Biochemist: What is the target, and where does the nanobody sit on it?

Structural biologist: It is a family 4 glycosyltransferase from Pseudomonadota. The site combines helical surface, neighbouring loops and a little strand. Every structure and binding effect here is predicted by computer rather than measured at the bench.

Biochemist: The target sequence is: MRAVLVGRLLKTKGVEEFVQAAGILKGRGCDIHMILVGAPDPGNPTTVTQDQIGAWVAEGLVEWAGERNDIAAVWAGAHIAVLPSYREGLPKSLLEAAACARPLIATDVPGCRALVRDGENGLLVPPRDPVALADAIERLAADGGLRRTYGAAARRDVEARLSQDRIAAVVQRLYAEVLGDPALPPAPDQA

The starting nanobody is: QVQLQESGGGLVQAGGSLRLSCAASGRTFSLYYMGWFRQAPGKEREFVAAVWGSIPLTYYADSVKGRFTISRDNAKNTVFLQMNSLKPEDTAVYYCAGRETPRASVRDVENYYWGKGTQVTVSS

The two are predicted to dock like this:
Amino acid sequence: MRAVLVGRLLKTKGVEEFVQAAGILKGRGCDIHMILVGAPDPGNPTTVTQDQIGAWVAEGLVEWAGERNDIAAVWAGAHIAVLPSYREGLPKSLLEAAACARPLIATDVPGCRALVRDGENGLLVPPRDPVALADAIERLAADGGLRRTYGAAARRDVEARLSQDRIAAVVQRLYAEVLGDPALPPAPDQA
Amino acid sequence: QVQLQESGGGLVQAGGSLRLSCAASGRTFSLYYMGWFRQAPGKEREFVAAVWGSIPLTYYADSVKGRFTISRDNAKNTVFLQMNSLKPEDTAVYYCAGRETPRASVRDVENYYWGKGTQVTVSS
Repeated sequence: MRAVLVGRLLKTKGVEEFVQAAGILKGRGCDIHMILVGAPDPGNPTTVTQDQIGAWVAEGLVEWAGERNDIAAVWAGAHIAVLPSYREGLPKSLLEAAACARPLIATDVPGCRALVRDGENGLLVPPRDPVALADAIERLAADGGLRRTYGAAARRDVEARLSQDRIAAVVQRLYAEVLGDPALPPAPDQA
Repeated sequence: QVQLQESGGGLVQAGGSLRLSCAASGRTFSLYYMGWFRQAPGKEREFVAAVWGSIPLTYYADSVKGRFTISRDNAKNTVFLQMNSLKPEDTAVYYCAGRETPRASVRDVENYYWGKGTQVTVSS
């Protein structure tokens, strides 16, 4: 079971809460791989440092996959997309995950609410709440039918937007790459 | 199976340098990370350094940080430990180690593959 956060590794992306949730899930005996994909941004004062990532990985709390340019393959290997940000404009990682039919867990902030409909294509949790985040991750990890239902709904929303879409050319190119190129993600581990 | 073979140990004066090598053979693609442990006489085996296979990550014990550098040559499945500014307290048998599973502390010695060890002695 793989729960994946993709993006610049900033404190404002909720990376610390993701790691704290990983500790909570580990303490509950949950077999969930918590994975960070991306890199620190040293020019940003809210960056998570490589030393912090090293300590978390060394304690077995999270895995770090580094920065990836093969985003469709990243999401194809994921069961759950997680973005516990404090604020967002347009969360590209949730859009990418939705296009790969991944169920979404995000914080209840305006940018994330634009893509995540609580109880329909994913779950919304309070920002800065690692317990609520852990609970949401555990709930989706335990229910393969729910993951499939939410993931299908997330992908339908993305496909509907592409057919209507006048959004930025960068976002449209990403839709076309993901929808036209990758195989559908593997079936959830419920079989 | 994975097999690990250390080399490069020896005797060195305090303040000196030494470079350890660890060659991995067998099913090496299954290793999540590789690293070094050390064991002084009468003491428990302790973590020294780790390097991950697929990401640009290294991690060091506080006692060696800034003096030791771990590196990896993926083409040769070899991990190196450059040990600078050596102290008498660095005297130990140094073991190469590799782990397949990502979800445990590097200090948790369960489920490691181990080399036979190489002696490092730092004289005053």

Structural biologist: We number sequentially along each chain, without an antibody scheme. The binder's CDR2 lies against the target's helical stretch from Q50 to A58 and loop residues W64 and A65. CDR3 reaches target A58, E59 and E63, and a patch from K26 to H33.

Biochemist: In the first round, does Y32K improve binding to the target?

Structural biologist: No, it makes predicted binding far worse. Binder Y32, in CDR1, only grazes target V57, E63 and W64, yet with lysine there the nanobody has no reliable placement. The ring may help support the binding loops, but such light contacts don't explain the loss. The starting design remains the running best.

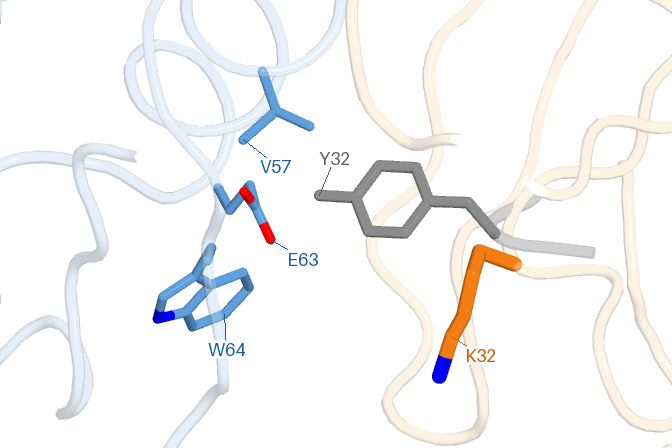
Y32K, overlaid on the earlier design's pose, with the old side chain gray, the new one orange and target V57, E63 and W64 blue. The close-ups each come from a single predicted structure, whose polar contacts are dashed; the text counts only contacts that most of the models share.

Biochemist: True or false: E110K would cost the binder some of its binding.

Structural biologist: False; it is predicted to gain a great deal. Neither glutamate nor lysine at this CDR3 position keeps a steady contact with the target, and binder W52 even loses its packing on target A58, so the contacts don't account for it. Reversing the charge might suit a site with acidic D31, E59 and E63, or alter how CDR3 sits. E110K enters the running best.

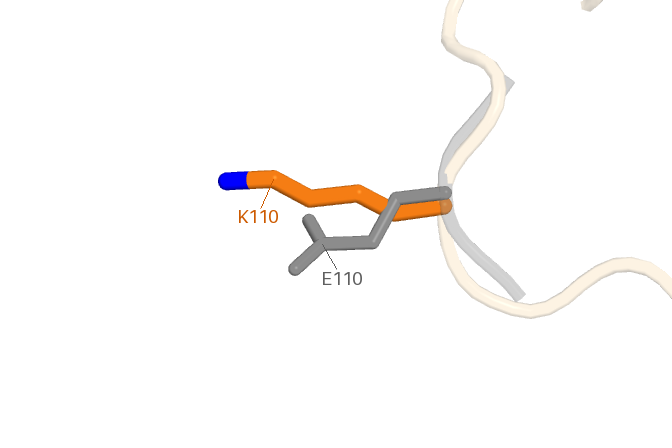
E110K, with no target residue near enough to be drawn.

Biochemist: Does L57Y reduce how well the binder holds on?

Structural biologist: Yes, the modelled hold is greatly reduced. Binder L57, in CDR2, rests on target G54 and V57. Glycine has no side chain, so leucine can come close to the helix there. The tyrosine variant finds no convincing pose, perhaps because its long, rigid ring fits that surface poorly. Leucine stays.

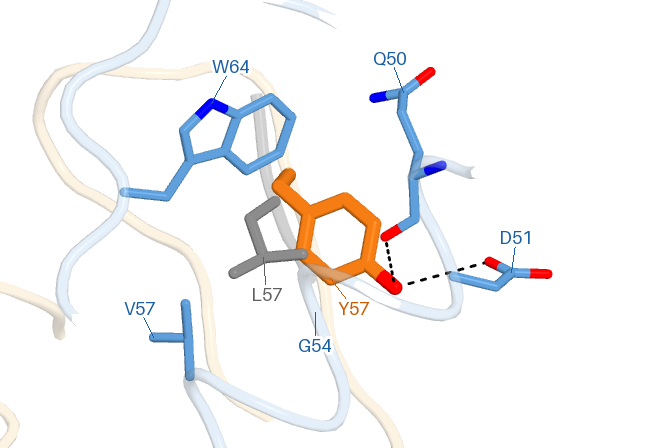
L57Y beside target Q50, D51, G54, V57 and W64.

Biochemist: If the binder carried Y32K/R107K, would its binding get stronger?

Structural biologist: No, it is expected to weaken sharply. In the running best, binder Y32 leans on target E63, and R107 in CDR3 forms a salt bridge with target E59. Lysines could in principle pair with both glutamates, but no dependable complex emerges. Y32K was damaging alone, so this says little about R107K. Neither is kept.

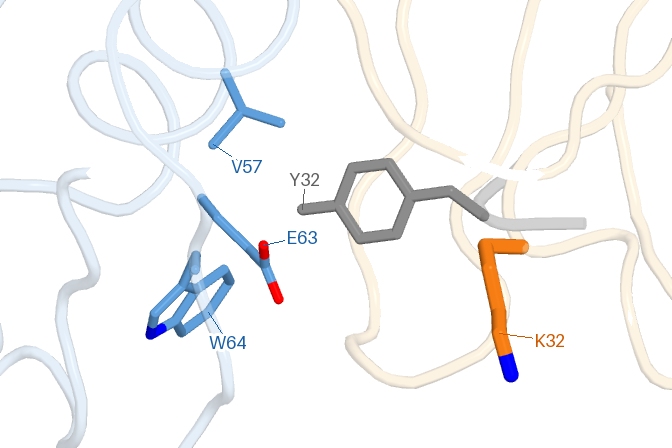
Y32K, superimposed on the earlier design's pose, near target V57, E63 and W64.

Biochemist: Does V106R improve binding?

Structural biologist: No, computed binding is much worse. Binder V106, in CDR3, sits against target A58, and their backbones share a hydrogen bond. With arginine, the binding position becomes uncertain. I infer that a long, charged side chain is hard to accommodate where the main chains come so close. Valine remains.

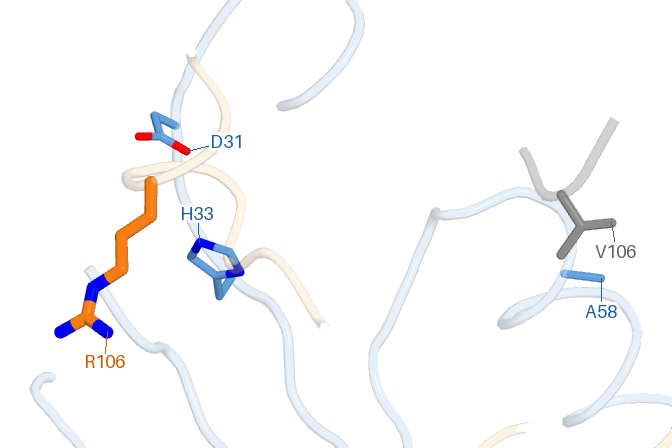
V106R, laid over the earlier design's pose, with target D31, H33 and A58.

Biochemist: True or false: W52L would cost some binding.

Structural biologist: True, much of the predicted binding is lost. Leucine at this CDR2 position still touches target V57, as tryptophan does, but neighbouring contacts change. Binder I55 picks up target G66, and binder L57 picks up target Q50 and W64, while binder P56 loses its backbone hydrogen bond to target Q50. The broad indole may brace the loop in a way leucine cannot. W52 is retained.

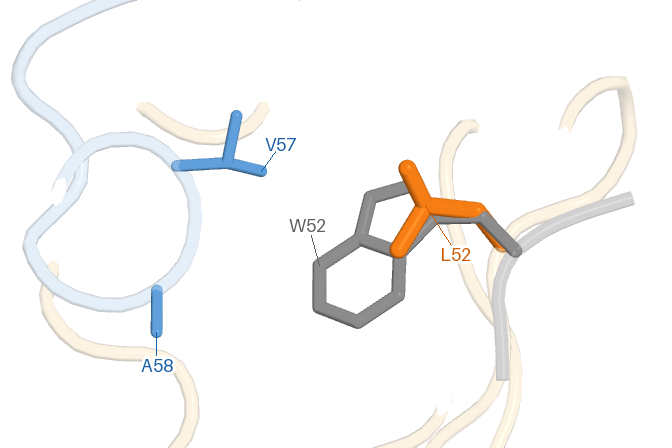
W52L next to target V57 and A58.

Biochemist: Does P102T/S105P loosen the binder's hold?

Structural biologist: No, the predicted hold becomes firmer. In CDR3, P102 only brushes target H33, G60 and E63, and threonine makes no lasting contact. Proline at binder position 105 lies against target E59, as serine does, and binder R103 gains packing against target D31. Proline restricts the backbone, so relocating it may favor a loop shape that suits the site. Neither swap can be credited alone, and both join E110K in the running best.

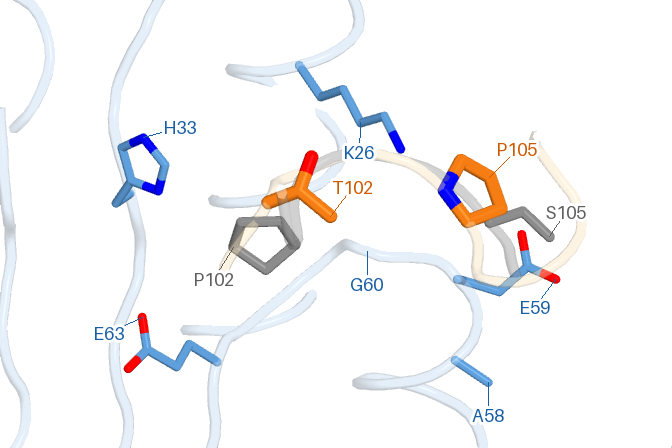
P102T/S105P with target K26, H33, A58, E59, G60 and E63.

Biochemist: If the binder carried W52Y, would binding strengthen?

Structural biologist: No, it would weaken greatly in the model. Tyrosine keeps the contact with target V57, and binder L57 again adds target Q50 and W64. Evidently more contacts need not mean a better design. Since both leucine and tyrosine fall short, tryptophan's size and shape probably matter beyond being hydrophobic or aromatic. The swap is dropped.

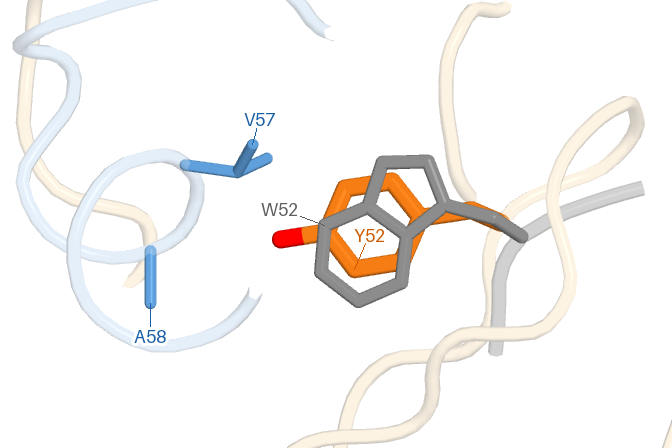
W52Y beside target V57 and A58.

Biochemist: Does Y59H/R107G improve binding?

Structural biologist: No, it makes predicted binding worse. Binder Y59, in CDR2, covers target G54 and A58, whereas the smaller histidine reaches only A58. Glycine at binder position 107 gives up the salt bridge to target E59 and may make CDR3 floppier. Either loss could be responsible, and the running best is unchanged.

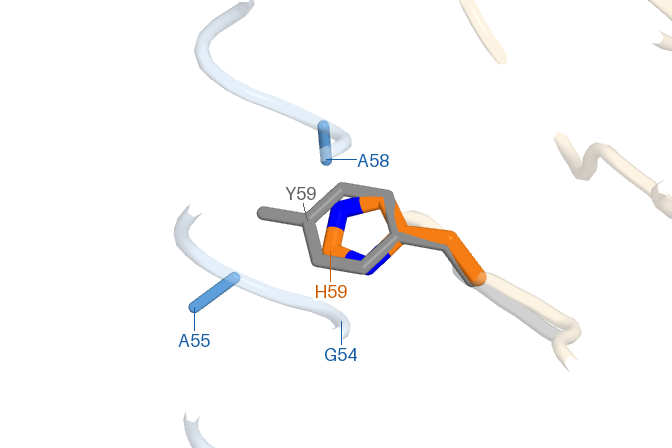
Y59H with target G54, A55 and A58.

Biochemist: True or false: P56L/R103Q would cost some binding.

Structural biologist: True, and the computed loss is large, with no trustworthy pose remaining. Binder P56 touches target W64 and makes a backbone hydrogen bond to target Q50. Binder R103 makes a backbone hydrogen bond to target K26, bonds to the backbone of target C30, lies against target D31 and H33, and forms a salt bridge with D31. Both swaps disturb well-connected positions, so I can't divide the blame. Both are discarded.

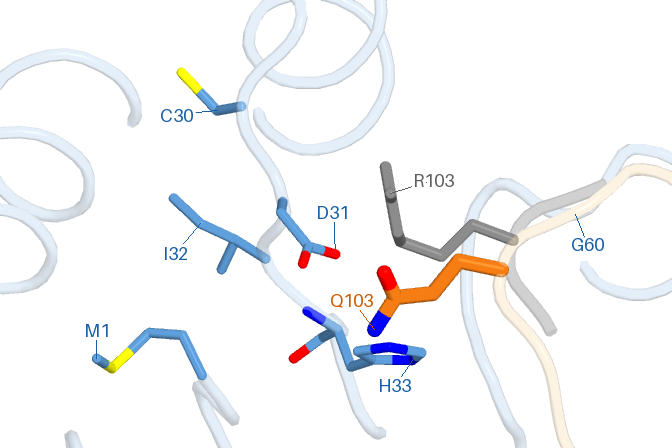
R103Q, overlaid on the earlier design's pose, near target C30, D31, I32 and H33.

Biochemist: Does R103I reduce the hold?

Structural biologist: Yes, the predicted hold drops steeply, and the nanobody can't be placed with confidence. This round isolates the position. Arginine offers a long chain for packing and a charged, hydrogen-bonding tip, which suits target D31 and the C30 backbone. Isoleucine has neither the reach nor the polarity, which probably explains the loss. R103 stays.

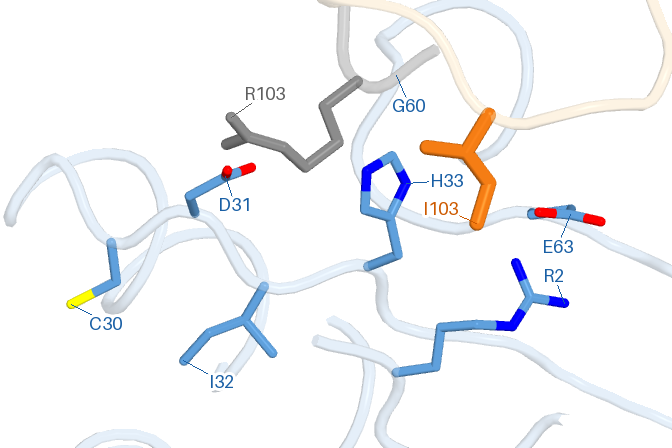
R103I, superimposed on the earlier design's pose, with target C30, D31, I32, H33, G60 and E63.

Biochemist: With I55E, would binding get stronger?

Structural biologist: No, it is predicted to become far weaker. Binder I55, in CDR2, nestles against target W64 and A65, while the glutamate variant has no settled pose. Pressing a carboxylate onto that largely nonpolar patch would likely strip away its water without supplying a partner charge. It is not carried forward.

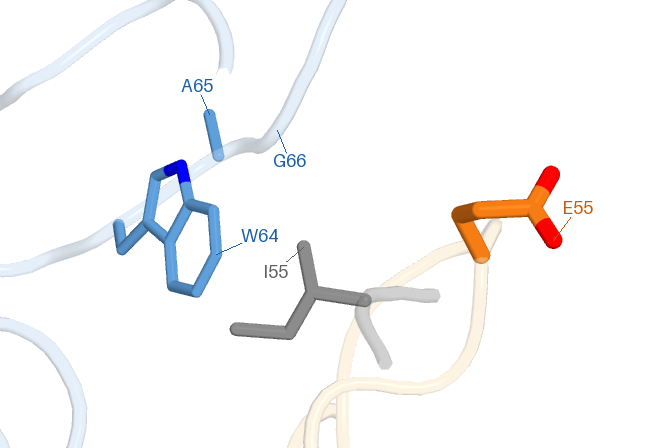
I55E beside target W64, A65 and G66.

Biochemist: Does I55V improve binding?

Structural biologist: Yes, predicted binding improves. Valine keeps the contacts with target W64 and A65, so the contacts alone don't show why. It is nonpolar and beta-branched like isoleucine but one carbon smaller, and may fit the target loop more comfortably. The running best now carries I55V/P102T/S105P/E110K.

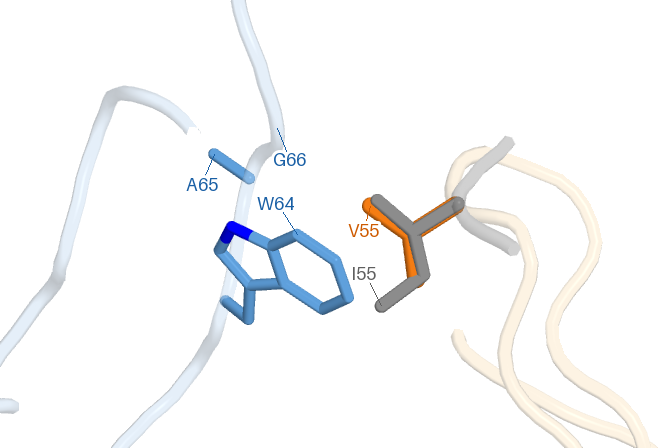
I55V beside target W64, A65 and G66.

Biochemist: True or false: V55W would cost some binding.

Structural biologist: True, modelled binding falls a long way. Valine's packing against target W64 and A65 gives way to an uncertain pose. Tryptophan is hydrophobic too, but much bulkier. Together with the glutamate and isoleucine results, that suggests this position needs something both compact and nonpolar. V55 is kept.

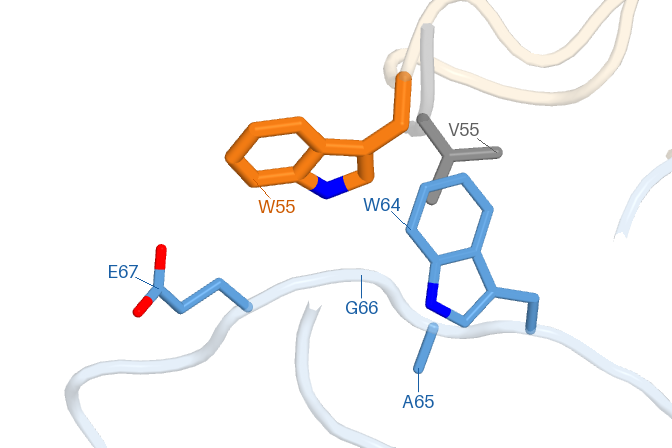
V55W with target W64, A65, G66 and E67.

Biochemist: On this running best, does L57Y reduce the hold?

Structural biologist: Yes, the expected hold is again much weaker, though now there is a pose to inspect. Leucine contacts target G54, V57 and W64; tyrosine keeps G54 and W64 but trades V57 for Q50. Binder P56 also comes off target W64, and binder T101 exchanges packing on target E63 for a hydrogen bond. The ring may displace the loop from its hydrophobic contacts. Leucine prevails in both backgrounds and stays.

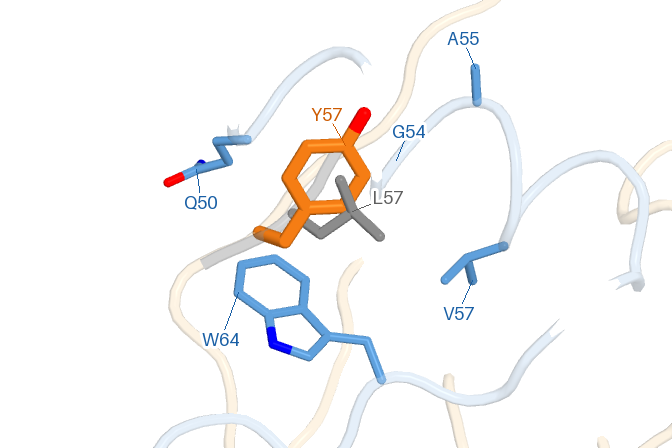
L57Y among target Q50, G54, A55, V57 and W64.

Biochemist: If the binder carried V106W, would binding get stronger?

Structural biologist: No, it is predicted to weaken severely. Valine has its packing and backbone hydrogen bond with target A58, whereas tryptophan yields no credible placement. Arginine and tryptophan differ chemically but are both large, so crowding is the simplest shared explanation. Valine is retained.

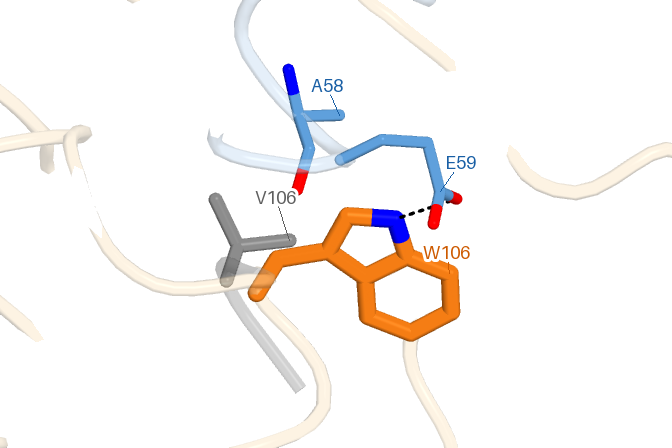
V106W next to target A58 and E59.

Biochemist: Which design comes out best overall?

Structural biologist: The one carrying I55V/P102T/S105P/E110K. It is predicted to bind far better than the start, and its interface is modelled with confidence. Its sequence is: QVQLQESGGGLVQAGGSLRLSCAASGRTFSLYYMGWFRQAPGKEREFVAAVWGSVPLTYYADSVKGRFTISRDNAKNTVFLQMNSLKPEDTAVYYCAGRETTRAPVRDVKNYYWGKGTQVTVSS

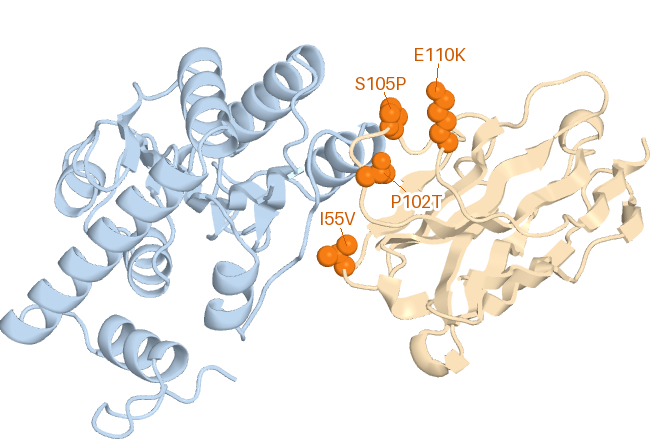
The whole final complex, with the target pale blue, the binder pale orange and the side chains of I55V/P102T/S105P/E110K as orange spheres.

Biochemist: So what does this target want from a binder?

Structural biologist: The predictions favor a closely fitted, mostly nonpolar CDR2. That means tryptophan at binder position 52 against target V57, a small valine at 55 against target W64 and A65, and leucine at 57 across target G54, V57 and W64. Binder P56 adds a backbone hydrogen bond to target Q50, and binder Y59 covers target A58. In CDR1, Y32 rests on target E63 and, in the final model, hydrogen-bonds to the backbone of target W64.

In CDR3, they favor arginine at 103 for the target patch around D31, and compact valine at 106, backbone to backbone with target A58. Binder R107 pairs with target E59, although, like P56 and Y59, it is never changed alone. They also favor T102 together with P105, and lysine over glutamate at 110, despite its lack of direct contact.

They argue against bulk at binder positions 55, 57 and 106, lysine at 32, glutamate at 55, a smaller side chain at 52, and giving up the arginine at 103.